A nanobody against a sulfurtransferase from Buchnera aphidicola

Our target is a sulfurtransferase from Buchnera aphidicola, or possibly one domain of it. The site we are looking at combines a helix, a neighbouring strand and a few loop residues.

Here is the target sequence: MKIFYKNFLDLRKSTCPDTIMFLRQKIRHIACKELLLVLSNDVSTKRDIPIFCYFMNHILVEYYICNTPYRYLLQK

And here is the starting binder, a nanobody: QVQLVESGGALVQPGGSLRLSCAASGRTSSKSAVRWYRQAPGKEREWVAYIRLESGTTLYEDSVKGRFTISRDDARNTVYLQMNSLKPEDTAVYYCAAAIITRTYYRVYWGQGTQVTVSS

Predicted complex (target, then binder):
């Protein structure tokens, strides 16, 4: 199903700890309730992005992590 | 350990209603989040609805907004998905998933799925 997102962050060339740093920086500039698609090749994001979303009160709407690139759709 | 069992899937006519249940056993935390997903044959699994149990915050995928409602009965450790105005496009196996989350720990538990078929 197609989901519209206004914001995109490509982390496919980044690794821990830079992945969460760049995600945090990007989210500062996104309006509340806007969607962000994040791409990553770093396996640590499978744990780190869900934890980040939960404690920062963002919603991890959808994710595909069976193969690379990992895709995370989140709402601020 | 958490075990999830979905139930309530059935064959219904277009326009009908159905309520799915996701019953949890074992230790579940009020700080978890629960999602409903669905997967139609030959398609990727897609997210349908979300509830954050701590706050009661909900979110819905656009195609089900206004037709589906996610809710929880804390006394029964059960999350529900009320599905109204069902369409053939809603035909899928429906799964619930519960996330247990701490500052250093993230684990998702899945049910086995329940089949919903909307056909005239």
């Amino acid at each position: 199903m197609k989901i519209f997102y206004k914001n995109f962050l490509d982390l496919r060339k980044s690794t821990c700890p830079d992945t969460i740093m760049f995600l945090r920086q990007k989210i500062r500039h996104i309006a509340c309730k806007e969607l962000l698609l994040v791409l990553s090749n770093d396996v640590s994001t499978k744990r780190d992005i869900p934890i980040f979303c939960y404690f920062m009160n963002h919603i991890l709407v959808e994710y595909y992590i069976c193969n690379t690139p990992y895709r995370y759709l989140l709402q601020k | 350990q958490v075990q999830l069992v979905e139930s309530g899937g059935a064959l219904v006519q277009p326009g009908g209603s159905l309520r799915l249940s996701c019953a949890a056993s074992g230790r579940t935390s009020s700080k978890s989040a629960v999602r409903w997903y669905r997967q139609a044959p030959g398609k990727e699994r897609e997210w349908v609805a979300y509830i954050r149990l701590e706050s009661g915050t909900t979110l819905y995928e656009d195609s089900v907004k206004g037709r589906f409602t996610i809710s929880r009965d804390d006394a029964r450790n059960t999350v529900y998905l009320q599905m109204n105005s069902l369409k053939p496009e809603d035909t899928a196996v429906y799964y619930c998933a519960a996330a247990i989350i701490t500052r250093t720990y993230y684990r998702v538990y899945w049910g086995q799925g329940t089949q919903v078929t909307v056909s005239s």

On the target, the helical part of the site includes R47, P50, I51, Y54 and F55, and a loop carrying N57 leads into the strand from I59 to Y63. Numbering is sequential along each chain, with no antibody scheme applied. All the structures and effects we discuss are computed predictions, plausible but unconfirmed by measurement.

We compare each mutant with the incumbent, the best design so far, and every mutation is in the binder. Our first incumbent is the starting design, which cannot be placed reliably on the target.

We begin with R103K in CDR3, a predicted regression from the incumbent. Lysine keeps the positive charge but gives up arginine's broad guanidinium group. Neither design has a dependable pose, so we cannot tie the loss to a contact.

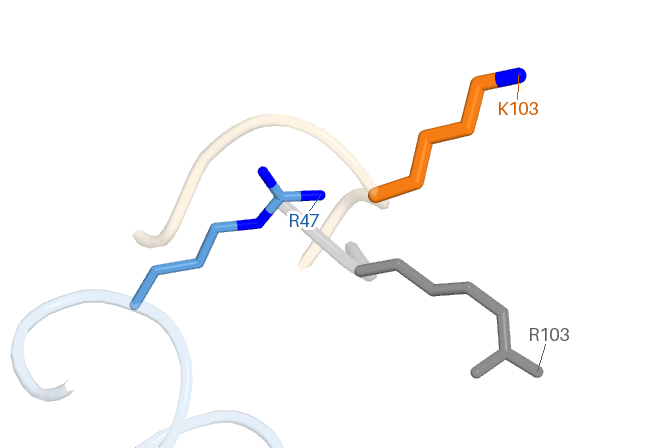
R103K near target R47, with the old binder laid onto the new pose; in the close-ups, old side chains are gray, new ones orange and target residues blue. Throughout, dashed lines are the polar contacts of just the one model drawn; the discussion ignores those that don't recur across predictions.

A quick look at L59P in CDR2: it seems to hurt predicted binding. Proline restricts the backbone and removes an amide hydrogen, which could disturb the nanobody itself, but we have no trustworthy contacts to consult.

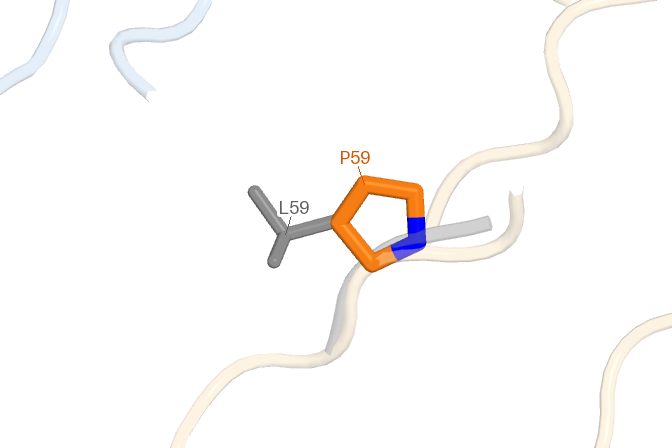
L59P, with the old binder laid onto the new pose and no target residue close enough to draw.

What Y105F in CDR3 does to predicted binding is essentially nothing. The ring loses its hydroxyl, the placement remains uncertain, and we keep the tyrosine.

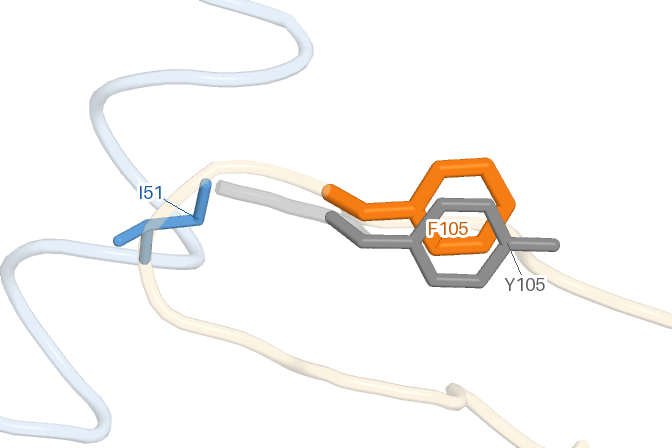
Y105F beside target I51.

Introduced into CDR1, R35F is a setback for modelled binding. A charged hydrogen-bond donor becomes a nonpolar ring, but with neither version settled on the target, the cause stays open.

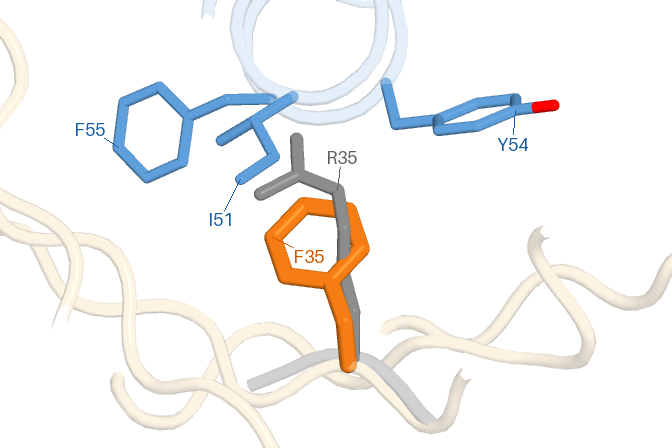
R35F with target I51, Y54 and F55, the old binder laid onto the new pose.

On this prediction, L59D+Y106F would make binding weaker. The pair puts a charge in place of a CDR2 leucine and removes a hydroxyl from CDR3. There is still no reliable pose, and we cannot separate the two effects. The starting design remains the incumbent.

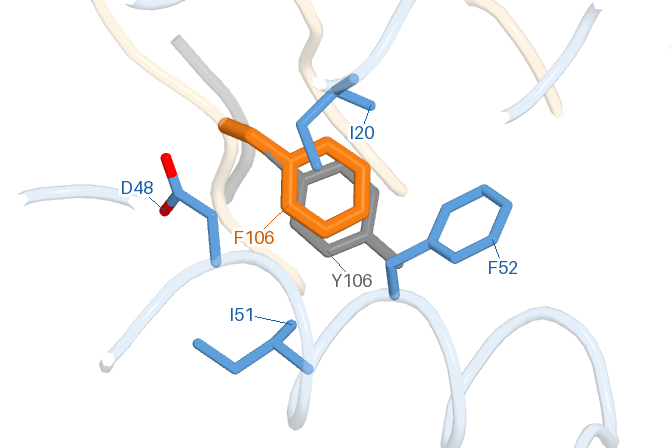
Y106F with target I20, D48, I51 and F52, the old binder laid onto the new pose.

Next comes E54D in CDR2, a predicted improvement on the incumbent. The binder now takes up a defined position, with its D54 hydrogen-bonded to the target's Y54. Aspartate carries the same charge as glutamate on a chain one carbon shorter, which may hold the carboxylate at a better distance from that tyrosine. We carry E54D forward.

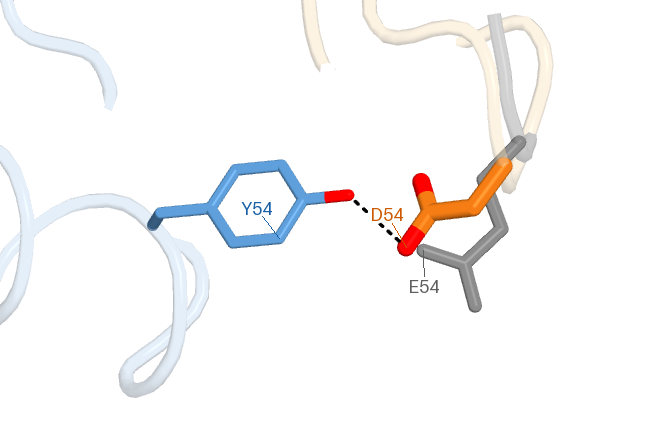
E54D beside target Y54.

K31I in CDR1 seems neutral for computed binding. Neither the lysine nor the isoleucine keeps up a contact with the target, which probably explains why so different a side chain matters so little. K31 stays.

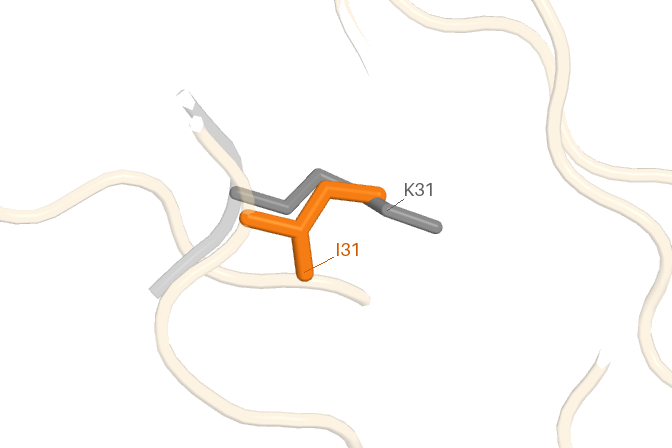
K31I, with no target residue near enough to show.

What Y106F alone does to predicted binding is reduce it sharply. In the incumbent, this CDR3 tyrosine rests against R47, P50 and I51 on the target helix. With phenylalanine, the whole binder loses its defined position. The hydroxyl apparently matters in this version of the loop, although the packing contacts do not tell us why.

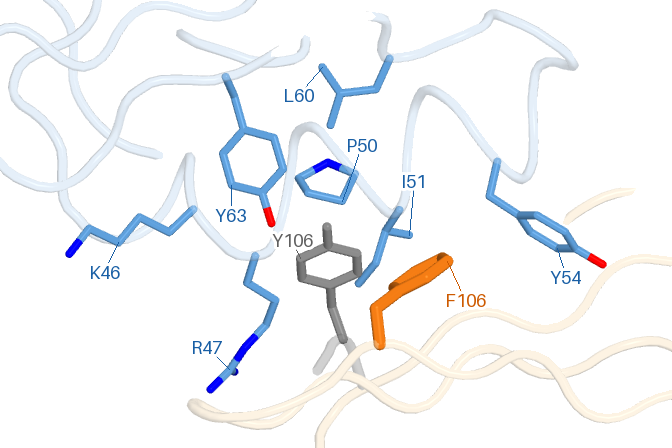
Y106F among target K46, R47, P50, I51, Y54, L60 and Y63.

Introduced into CDR2, Y50W is a large setback for modelled binding. The binder's Y50 lies against I59 on the target strand, and the tryptophan mutant cannot be placed with confidence. Perhaps the double ring is too bulky for that space.

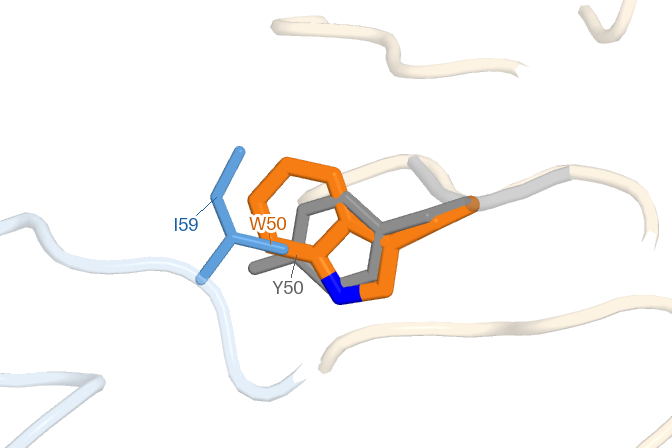
Y50W near target I59, with the mutant laid onto the earlier pose.

By the same kind of prediction, Y50M would make binding much weaker. Methionine is hydrophobic and flexible, yet putting it in place of the ring that meets target I59 also leaves the pose unresolved. Taking both substitutions together, we can infer that this position needs something close to tyrosine's shape, and possibly its hydroxyl.

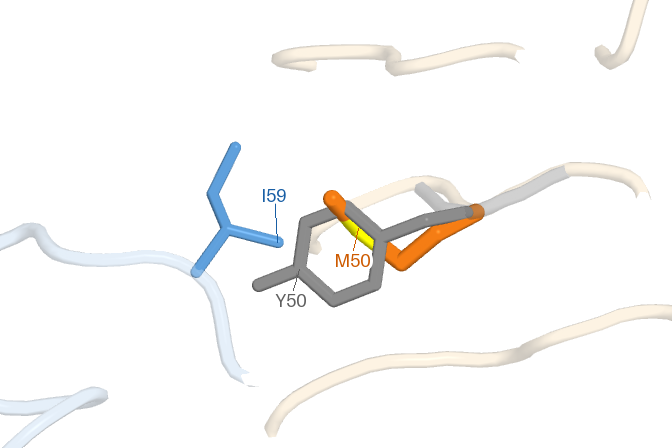
Y50M near target I59, with the mutant laid onto the earlier pose.

Now S32T+Y106F, a large predicted regression from the incumbent. Beforehand, S32 in CDR1 sits against target Y54, while Y106 covers target R47, P50 and I51. Afterwards we have no dependable pose. Y106F does comparable damage alone, so we learn little about the threonine.

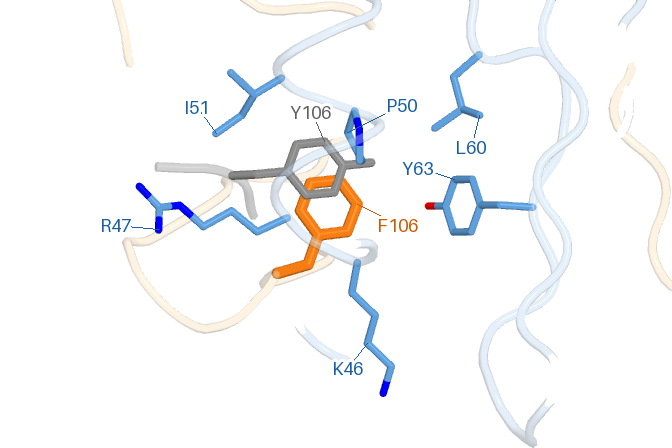
Y106F from the double mutant, laid onto the earlier pose, with target K46, R47, P50, I51, L60 and Y63.

A quick look at S32E: it seems to hurt predicted binding badly. A small serine next to target Y54 becomes a long, charged glutamate, and the binder no longer settles on the site. Crowding or the cost of burying a charge could be responsible. The incumbent still carries only E54D.

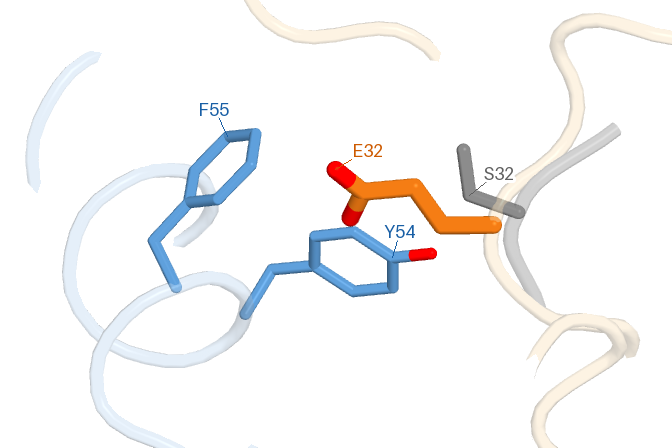
S32E with target Y54 and F55, the mutant laid onto the earlier pose.

What A99E in CDR3 does to computed binding is improve it. Alanine makes no lasting contact, whereas the longer glutamate just reaches target Y63. Elsewhere, the binder's R35 gains a hydrogen bond to the backbone of target V61, so the benefit may come partly from better seating along the strand. A99E joins the incumbent.

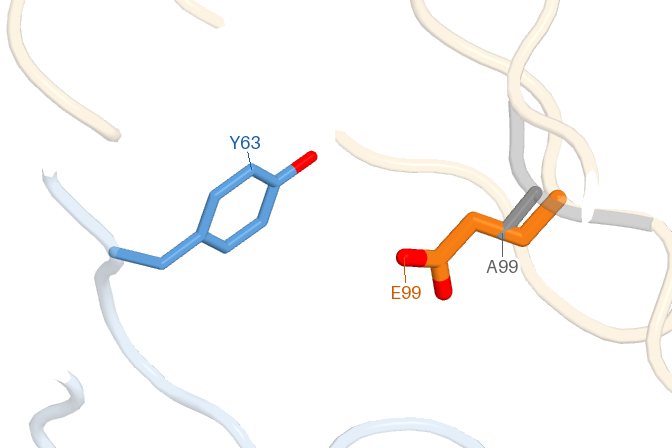
A99E beside target Y63.

Introduced together into CDR3, Y105S+Y106F is an improvement for predicted binding. Y105 only grazes target I51, and the serine replacing it brushes target R47 and I51. At binder position 106, packing narrows from target R47, P50 and I51 to P50 alone. Meanwhile, the binder's E99 gains a hydrogen bond to target Y63.

Remember that Y106F on its own is very damaging in the earlier background. Here it has both a smaller neighbour and E99, either of which might let the loop sit differently. No mutant isolates Y105S, so we credit the pair and carry both forward.

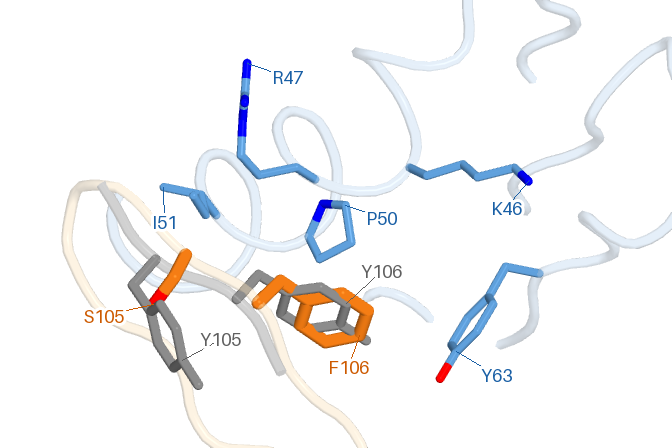
Y105S+Y106F with target K46, R47, P50, I51 and Y63.

On this prediction, A33I in CDR1 would make binding stronger. Alanine has no consistent contact, but isoleucine lies against target Y54, plausibly filling a gap beside the aromatic ring with nonpolar surface. The binder's F106 also picks up packing against target R47. We keep A33I.

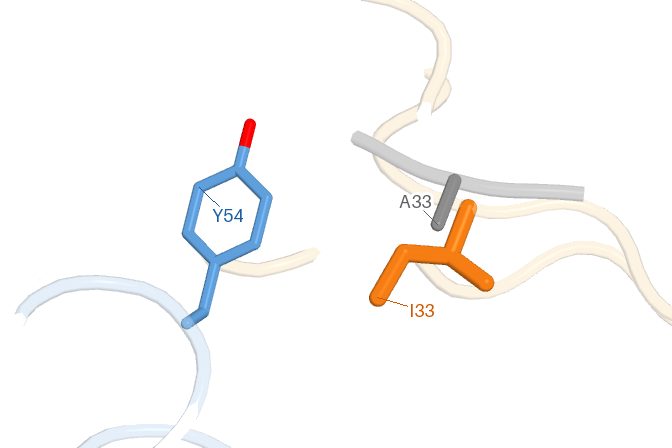
A33I beside target Y54.

We turn to T102V+T104I in CDR3, a large predicted regression from the incumbent. Both threonines give way to purely hydrophobic side chains. V102 loses the threonine's light touch on target I51 and F55, while I104 only skims target R47 and I51, as T104 does. The binder's S32 also comes away from target Y54, and its R103 from target F55. That suggests a shift in how the loops sit, though we cannot assign it to either mutation. Both threonines stay.

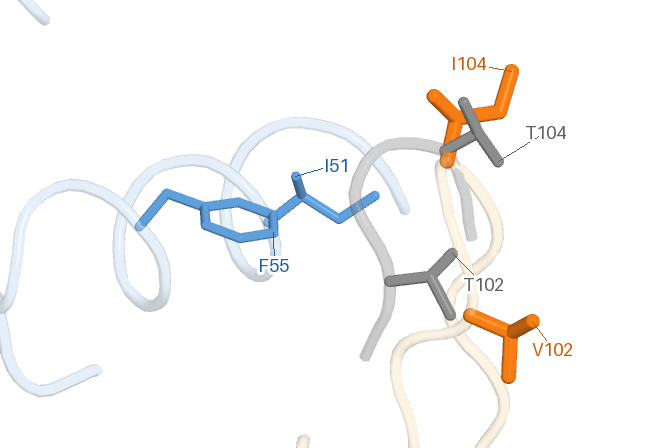
T102V+T104I with target I51 and F55.

S32G+R52K, spanning CDR1 and CDR2, seems to hurt modelled binding. Glycine trades serine's packing against target Y54 for a hydrogen bond from its own backbone to that residue. K52 does what R52 does, lying against target Y54 and hydrogen-bonding to its backbone and to target N57. These contacts do not clearly explain the loss. A looser CDR1 or the missing guanidinium could contribute, and we keep neither mutation.

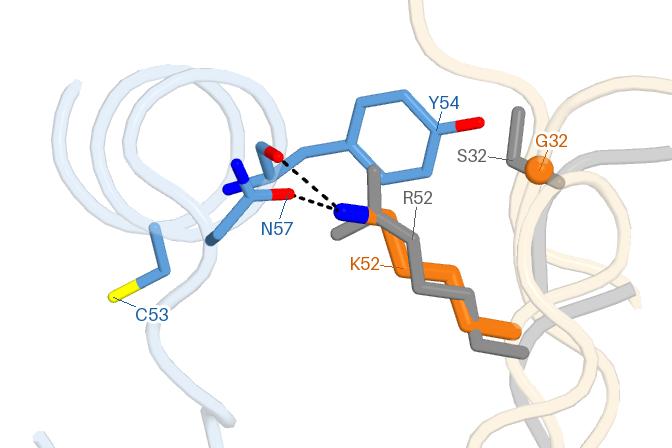
S32G+R52K with target C53, Y54 and N57.

The best design overall is therefore A33I+E54D+A99E+Y105S+Y106F. It is predicted to bind far better than the start, and its interface is modelled with confidence.

Here is its sequence: QVQLVESGGALVQPGGSLRLSCAASGRTSSKSIVRWYRQAPGKEREWVAYIRLDSGTTLYEDSVKGRFTISRDDARNTVYLQMNSLKPEDTAVYYCAAEIITRTSFRVYWGQGTQVTVSS

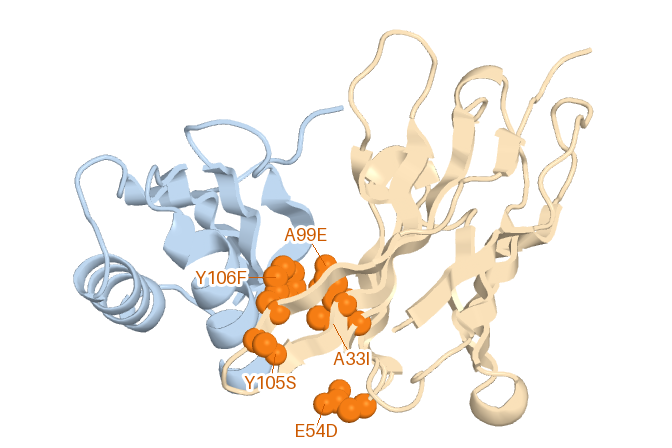
The whole final complex, with the target pale blue, the binder pale orange and the side chains that differ from the start as orange spheres.

So what does this target want from a binder? The predictions favor surrounding its Y54 with complementary side chains: a short acid at binder position 54 for a hydrogen bond, isoleucine at 33 for packing, and a small serine at 32. The binder's R52 and I101 complete that group, also reaching target N57 and I51 respectively. Along the same helix, binder R103 meets target F55, and an aromatic ring at binder position 106 meets target R47 and P50.

On the strand, the predictions favor glutamate at binder position 99, hydrogen-bonded to target Y63, and tyrosine at 50, against target I59. The binder's R35 supplies hydrogen bonds to the backbone of target L60 and V61. Its L59 and framework W47 offer hydrophobic surface to target V61, with W47 also meeting target I3.

In the binder, the predictions argue against tryptophan or methionine at 50, glutamate at 32, and the hydrophobic pair T102V+T104I. R35F, L59P and R103K are also disfavored, though we see them only in a design with no settled pose. And context matters at 106: phenylalanine is favored alongside S105 and E99, but disfavored in every mutant that lacks them.